# Mutating a minibinder against an FlgD/Vpr Ig-like domain

Our target was the FlgD/Vpr Ig-like domain-containing protein from a Calditrichaceae bacterium.

Target sequence: MTVDGIRIGTSWGDAPLPVELSSFTAAAGNGVVTLRWVTQSEVNNERFDVLRAQERNGVYQVIGSRPGQGNSNAPTPYSFTDNLVANGSTYWYKIADVDVNGVRTEHGPVSATPQAAGTEIITLNSDAPANFKIYPAYPNPFNPSTNLKFDIPAGSQGLQDVKVEIYNTIGQKIRTLFEGIAEPATHSLAWDGADDNGQIVPGGVYFAVLTTGHFRESVKLTLVK

Starting binder: DEDEEELRKFVYNGAKAIIKAYAKGGLDSARRAFKEVVSKRKLNAEYASMLTQLVLKLEEAEQ

Predicted complex (target, then binder):
Amino acid sequence: MTVDGIRIGTSWGDAPLPVELSSFTAAAGNGVVTLRWVTQSEVNNERFDVLRAQERNGVYQVIGSRPGQGNSNAPTPYSFTDNLVANGSTYWYKIADVDVNGVRTEHGPVSATPQAAGTEIITLNSDAPANFKIYPAYPNPFNPSTNLKFDIPAGSQGLQDVKVEIYNTIGQKIRTLFEGIAEPATHSLAWDGADDNGQIVPGGVYFAVLTTGHFRESVKLTLVK
Amino acid sequence: DEDEEELRKFVYNGAKAIIKAYAKGGLDSARRAFKEVVSKRKLNAEYASMLTQLVLKLEEAEQ
Repeated sequence: MTVDGIRIGTSWGDAPLPVELSSFTAAAGNGVVTLRWVTQSEVNNERFDVLRAQERNGVYQVIGSRPGQGNSNAPTPYSFTDNLVANGSTYWYKIADVDVNGVRTEHGPVSATPQAAGTEIITLNSDAPANFKIYPAYPNPFNPSTNLKFDIPAGSQGLQDVKVEIYNTIGQKIRTLFEGIAEPATHSLAWDGADDNGQIVPGGVYFAVLTTGHFRESVKLTLVK
Repeated sequence: DEDEEELRKFVYNGAKAIIKAYAKGGLDSARRAFKEVVSKRKLNAEYASMLTQLVLKLEEAEQ
């Protein structure tokens, strides 16, 4: 509604968001998906609903909720565990903040493919990247752990076989961090400096190697003690 | 058709198995039965959601 030509330019484009979300990620484990999100602020936020679909653009259904803070100016971490998943299937998640008046705002989606791998694989961004990439590890140098970020683009069937391994400077494999399937997304894996036997390796230089049927690249890691 | 009727029967039997497991061993048994059903046959989104909602209702009833 316009009153003397003023109203429209400020009505909704300038309204603050009820929730300021700084992250929303999914960690895929064995028969389980753990969602984590962090808000920087919340305004009249009653709750978050957690929604799930089996396709990115499919039907999302509420599978649970978490109470909000109402009003908050401080970062608040949240988590939700979904145990009703089958290994090898990709699931898509959204969260919806719901204010005290029932107004909803959705965030996501983020994907996860649970599997019986030893290391949890985290989905950071479910927009399919254009190319394979492995990013510099962060932190690096590191003590005691680092994160390995990498991009998996869409394959002919959507999922791709992916292996992430750690090698020492003479080419010996130290650890298989992940060997399984991954959906198109930007993913992360953590390395705690342990070899395949769980023993912490000496400080020094190592290489993380991302291998698929179409891509093989490495990044240098420096473990400090 | 015949394939859809077979799928409906599978889902119905899956739901019965989940309820039976719940009666014998609670939510943990129901969750295991759910995972077994959905791993045996790929379900469309509607049927997978129906079985998911069944287990969620059992979880809600215990809260």

Every structure and binding change here came from computational prediction, with nothing measured.

## The binder's second and third helices

We began in the binder's helix 3, with alanine 45 to glycine. The starting design had no reliable placement on the target, so Ala45 had no partners we could name. The prediction classed this mutation as affinity-neutral. Removing the methyl group left the placement unresolved, and the starting design remained our baseline.

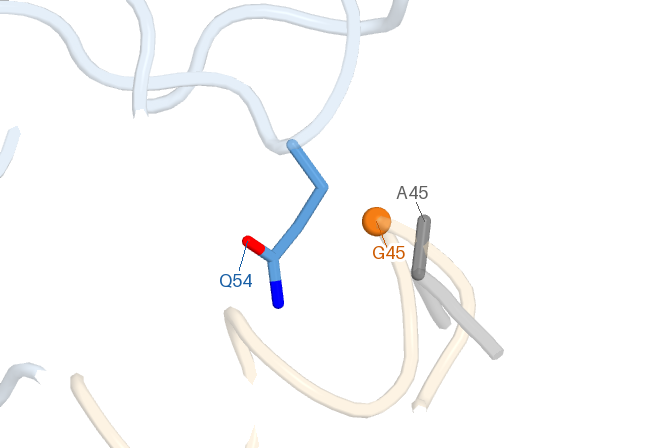
Binder alanine 45 to glycine with target Gln54, showing the old side chain in gray, the new in orange and the target residue in blue. These views use one predicted model apiece and draw its polar contacts as dashes; a bond that most other predictions lack is treated as absent in the text.

Next came two mutations together, lysine 35 to tyrosine in helix 2 and serine 49 to aspartate in helix 3. Neither old residue had trustworthy contacts. The predicted verdict was that binding worsened, and the pair was dropped. Both changes shifted the binder's charge toward negative, but with its placement still uncertain, contacts offered no explanation.

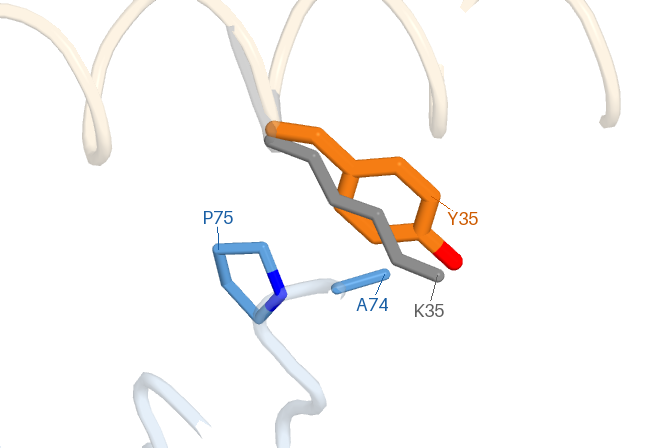
Lysine 35 to tyrosine with target Ala74 and Pro75, the old binder superimposed on the new pose.

Then came phenylalanine 34 to tyrosine in helix 2, again with no established partners. If this hydroxyl was added, binding was expected to stay about the same. The binder still found no convincing seat, and the baseline stood.

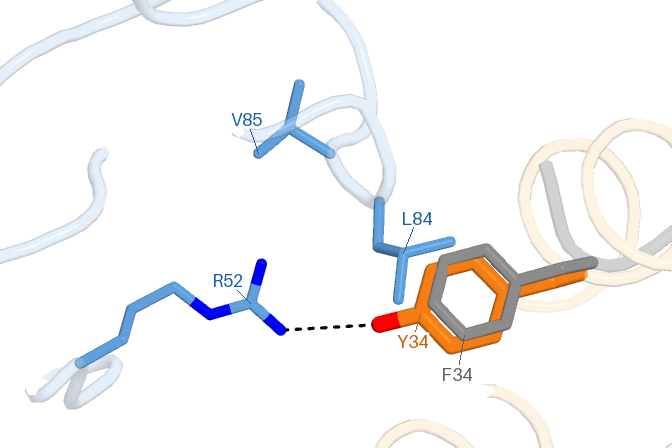
Phenylalanine 34 to tyrosine, with target Arg52, Leu84 and Val85.

## Along helix 3

The next step took glutamine 53 to threonine, where the old contacts were likewise unknown. On this mutation, predicted binding improved greatly, and it became the baseline. The binder now had a defined position, with its Thr53 hydrogen bonded to target Gln61. Glutamine is polar too, so the advantage probably lay in geometry, with threonine holding its hydroxyl close to the helix on a less flexible side chain.

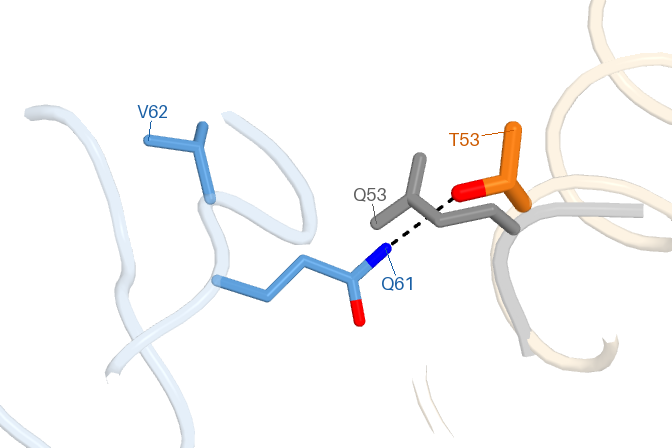
Glutamine 53 to threonine, with target Gln61 and Val62.

Threonine 53 to tyrosine then replaced that partner of target Gln61. With tyrosine, the modelled binder gripped about as well, and threonine stayed. Tyr53 lay against target Gln61 and hydrogen bonded to target Gln54, and the whole binder shifted. Its Phe34 and Ala45 met target Val85 and Gln54 respectively, its Ser49 traded bonds with target Gln61 for bonding to Arg52, and its Leu43 lost a backbone bond to target Gln54. Gains and losses apparently balanced.

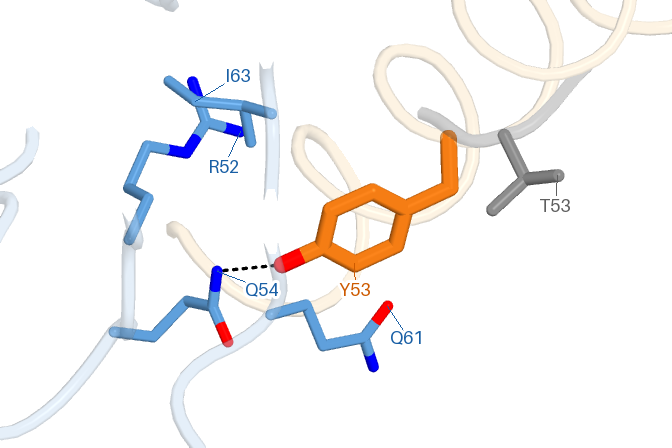
Threonine 53 to tyrosine, with target Arg52, Gln54, Gln61 and Ile63.

Alanine 45 to serine changed a residue that only grazed target Gln54 and Val59. In summary, this was a neutral change in predicted binding, and it was not kept. Serine merely brushed target Gln54, suggesting that its hydroxyl had found nothing useful to do.

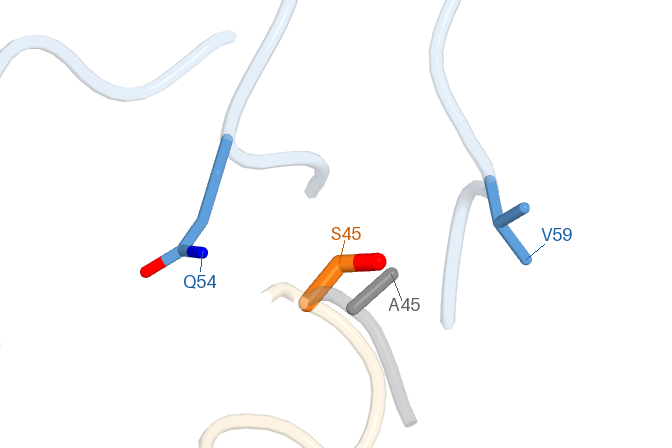
Alanine 45 to serine, with target Gln54 and Val59.

Farther along the helix came glutamate 59 to asparagine. The glutamate had no consistent partner on the target. The computed classification was affinity-neutral, leaving the baseline alone. Asparagine found no partner either, so the charge here probably mattered little.

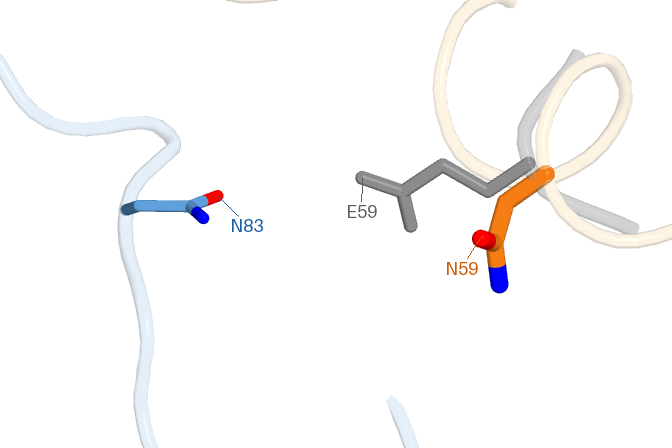
Glutamate 59 to asparagine, with target Asn83.

## The loop between helices 2 and 3

Lysine 42 to arginine altered a loop residue that formed a salt bridge with target Glu55. The verdict on predicted binding was steady, and lysine stayed. Arginine retained the positive charge but made no lasting target contact, which suggested that this particular bridge was dispensable.

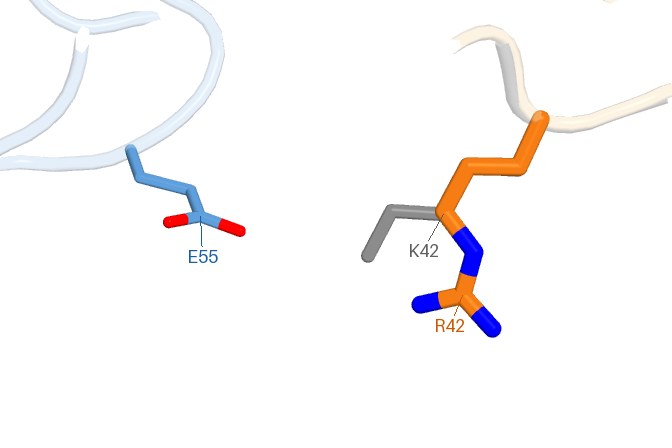
Lysine 42 to arginine, with target Glu55.

What about lysine 42 to alanine, starting from that same bridge to target Glu55? If alanine went in, binding was predicted to weaken sharply, so it was rejected. The binder could no longer be placed reliably. Given the arginine result, the missing bridge alone was a poor explanation. Perhaps the loop needed a positive charge or a long side chain, both of which arginine had supplied.

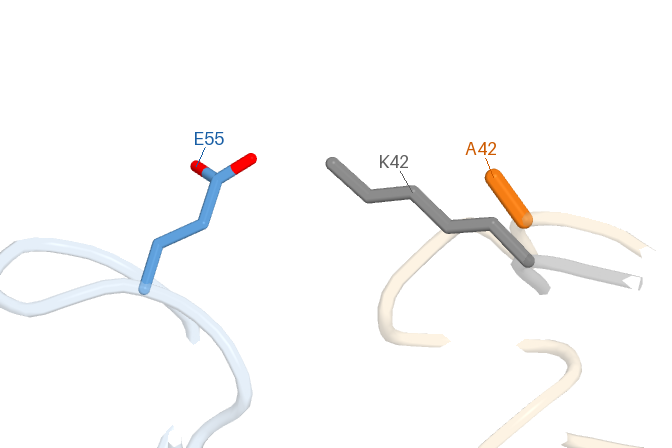
Lysine 42 to alanine, with target Glu55.

## The surface around target Gln61 and Leu84

Back in helix 3 came serine 49 to leucine. Serine had hydrogen bonded to target Gln61 through both backbone and side chain. On the matter of leucine, predicted binding suffered badly, and we kept serine. No dependable arrangement of the complex remained. A bulky, greasy side chain plausibly fitted poorly into such a close polar contact.

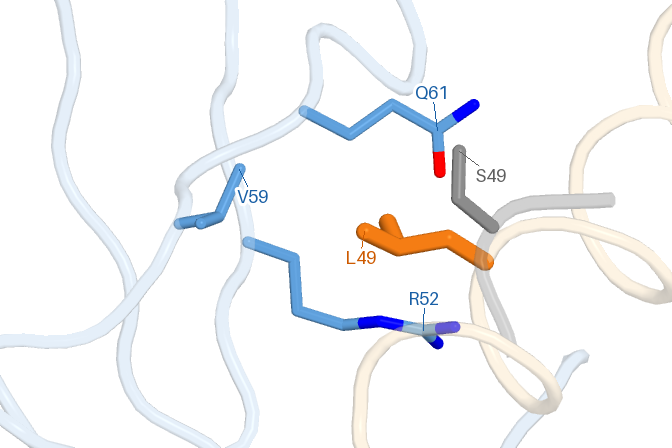
Serine 49 to leucine, with target Arg52, Val59 and Gln61.

One helical turn away, threonine 53 to alanine changed another hydrogen bond partner of target Gln61. With alanine, the binder was predicted to grip worse, so threonine remained. Ala53 hardly reached that glutamine, and binder Ser49 lost its side-chain bond to it too. The threonine may therefore have been steadying its neighbour's interaction as well as making its own.

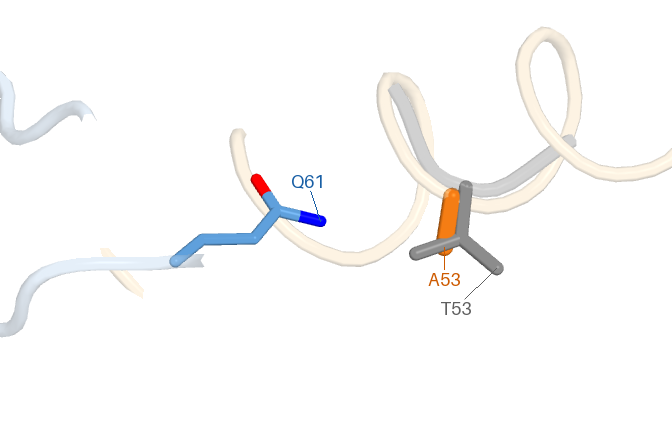
Threonine 53 to alanine, with target Gln61.

Over in helix 2, arginine 31 to isoleucine replaced a residue resting against target Leu84. The summary here was a predicted improvement, and Ile31 joined the baseline. It kept that contact and added packing against target Asn83. A compact hydrophobic side chain probably suited the leucine's surface better than a long, charged one.

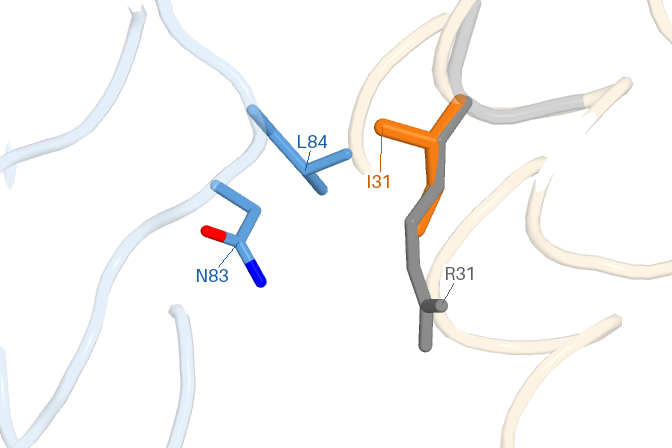
Arginine 31 to isoleucine, with target Asn83 and Leu84.

## The patch around target Arg52 and its flanks

Threonine 52 to isoleucine followed in helix 3. Binder Thr52 had hydrogen bonded to target Arg52 and leaned on target Gln61. The prediction classed the mutant as strongly affinity-reducing, and it was discarded. Its placement on the target became uncertain. Isoleucine kept threonine's branching but added bulk and lacked the hydroxyl, likely depriving the arginine of a polar partner.

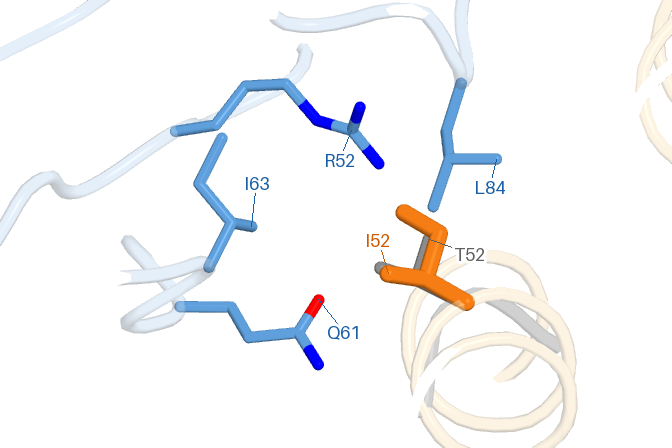
Threonine 52 to isoleucine, superimposed on the earlier design's pose, with target Arg52, Gln61, Ile63 and Leu84.

The next step combined alanine 48 to tyrosine with threonine 52 to glutamine, both in helix 3. Ala48 had only skimmed target Gln54, while Thr52 engaged target Arg52 and Gln61. The computed verdict was that binding held steady, as did the baseline.

Tyr48 packed against target Arg52, Gln54 and Tyr91, and hydrogen bonded to Tyr91 and the backbone of target Leu84. Binder Gln52 preserved the bond to the arginine and touched that leucine. However, the binder's Ser49 backbone and Thr53 lost their bonds to target Gln61, and its Leu56 left target Ile63. The new contacts seemed to have been paid for with old ones.

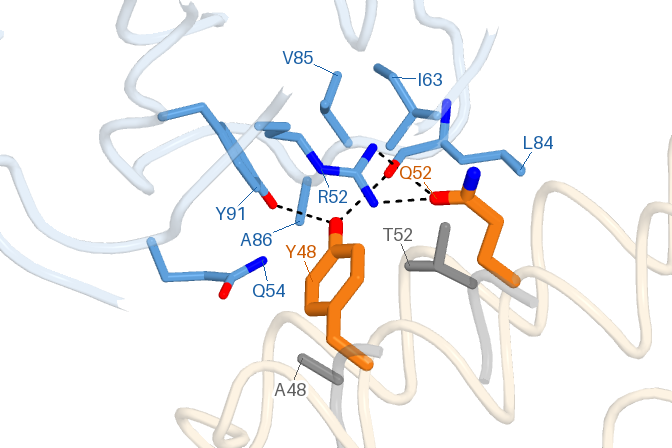
Alanine 48 to tyrosine and threonine 52 to glutamine, with target residues including Arg52, Gln54, Leu84 and Tyr91.

Serine 39 to methionine, in helix 2, came with threonine 53 to leucine. Ser39 had scarcely met target Ala86, and Thr53 bonded to target Gln61. If both were introduced, binding was expected to weaken greatly, and neither was kept. Binder Met39 and Val38 now packed against target Ala86, while Leu53 only brushed the glutamine. The earlier alanine result made position 53 the likelier culprit, although methionine was never tested alone.

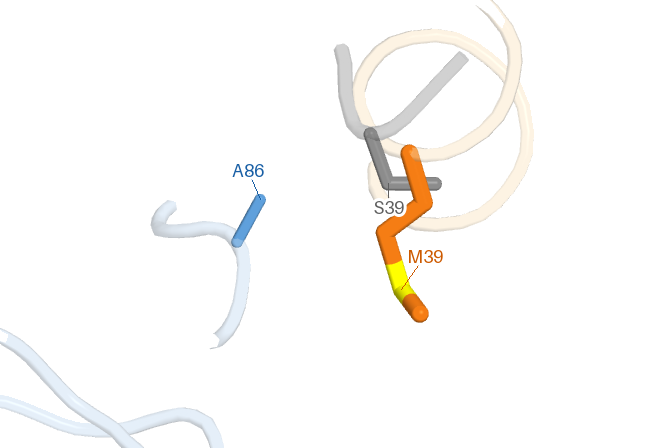
Serine 39 to methionine, with target Ala86.

Then came alanine 48 to phenylalanine with serine 49 to asparagine. Ala48 had lightly touched target Gln54, and Ser49 had hydrogen bonded to target Gln61. For this pair, predicted binding improved greatly, and both entered the baseline.

Phe48 lay against target Arg52, Gln54 and Tyr91, while Asn49 kept the backbone bond to target Gln61 and packed against it. The ring plausibly covered a surface that alanine could not reach, without the losses seen in the tyrosine and glutamine pair. Still, the two mutations arrived together, so neither could claim the gain alone.

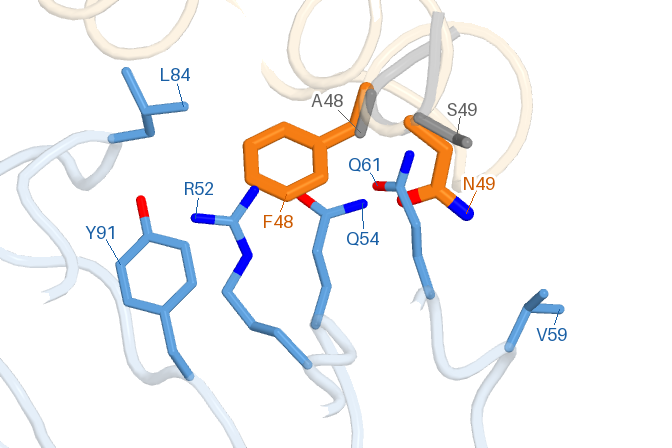
Alanine 48 to phenylalanine and serine 49 to asparagine, with target residues including Arg52, Gln54, Gln61 and Tyr91.

## The contacts near target Ile63 and Leu84

Valine 55 to alanine was paired with leucine 56 to glutamate in helix 3. Both old residues had rested on target Leu84, and Leu56 also on target Ile63. With these mutations, the modelled grip was far worse, and the baseline stood.

Ala55 still packed against target Leu84, but Glu56 barely reached it. Elsewhere, binder Ile31 left target Asn83, and the hydrogen bonds from the Asn49 backbone to target Gln61 and from Thr52 to target Arg52 disappeared. Placing a charge against a hydrophobic patch was a likely cause, though the smaller residue at 55 may have contributed.

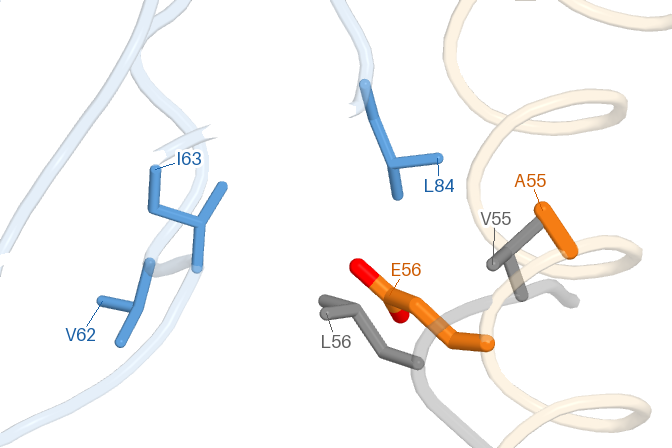
Valine 55 to alanine and leucine 56 to glutamate, with target Val62, Ile63 and Leu84.

Isoleucine 31 to valine came with threonine 52 to alanine. Ile31 had touched target Asn83 and Leu84, while Thr52 bonded to target Arg52 and rested on Gln61. In sum, this was a predicted setback, and it was not adopted. Val31 retained only the leucine contact, and Ala52 just grazed target Arg52, Gln61 and Leu84. Reduced packing, the missing hydrogen bond, or both could have been responsible.

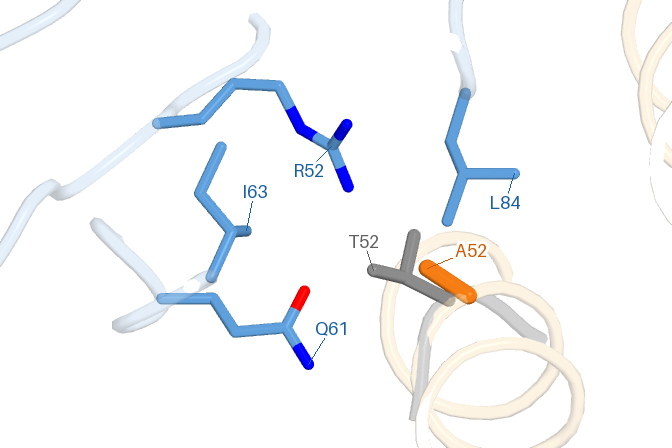
Threonine 52 to alanine, with target Arg52, Gln61, Ile63 and Leu84.

## The interface as a whole

The best design carried arginine 31 to isoleucine, alanine 48 to phenylalanine, serine 49 to asparagine and glutamine 53 to threonine. It was predicted to bind far better than the start, with a confidently modelled interface.

Final binder: DEDEEELRKFVYNGAKAIIKAYAKGGLDSAIRAFKEVVSKRKLNAEYFNMLTTLVLKLEEAEQ

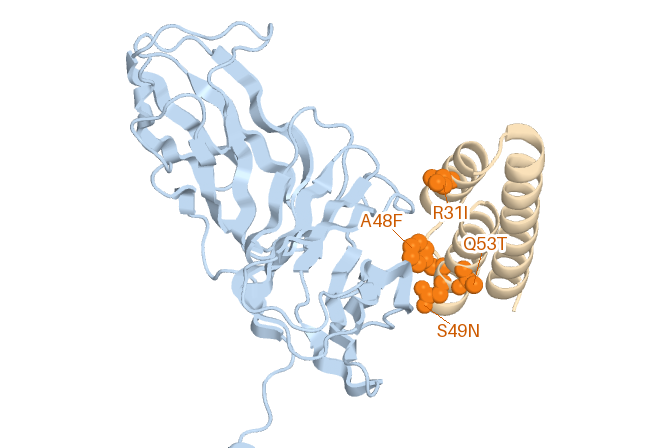
The final complex, with the target in pale blue, the binder in pale orange and side chains that differ from the start as orange spheres.

So what did this target want? The predictions favored a helix 3 with a polar middle and hydrophobic flanks. In the middle, binder Asn49 and Thr53 engaged target Gln61, and binder Thr52 bonded to target Arg52. Short polar side chains served well here, although larger ones that still made hydrogen bonds were tolerated at 53 and, in a paired mutation, at 52.

On one flank, the favored design set aromatic Phe48, introduced alongside Asn49, against target Arg52, Gln54 and Tyr91. On the other, hydrophobic binder residues Ile31, Phe34, Val55 and Leu56 gathered around target Leu84, with Leu56 also reaching target Ile63. At the edges, binder Lys35 bonded to the backbone of target Gly31, the binder's Leu43 backbone bonded to target Gln54, and its Ala45 rested on target Val59.

The predictions also favored keeping lysine or arginine at binder position 42, and were indifferent to the small changes tried at 45 and 59. They argued against nonpolar replacements at 49, 52 and 53 and, on the evidence of a paired mutation, against shrinking Val55 while putting a charge in place of Leu56.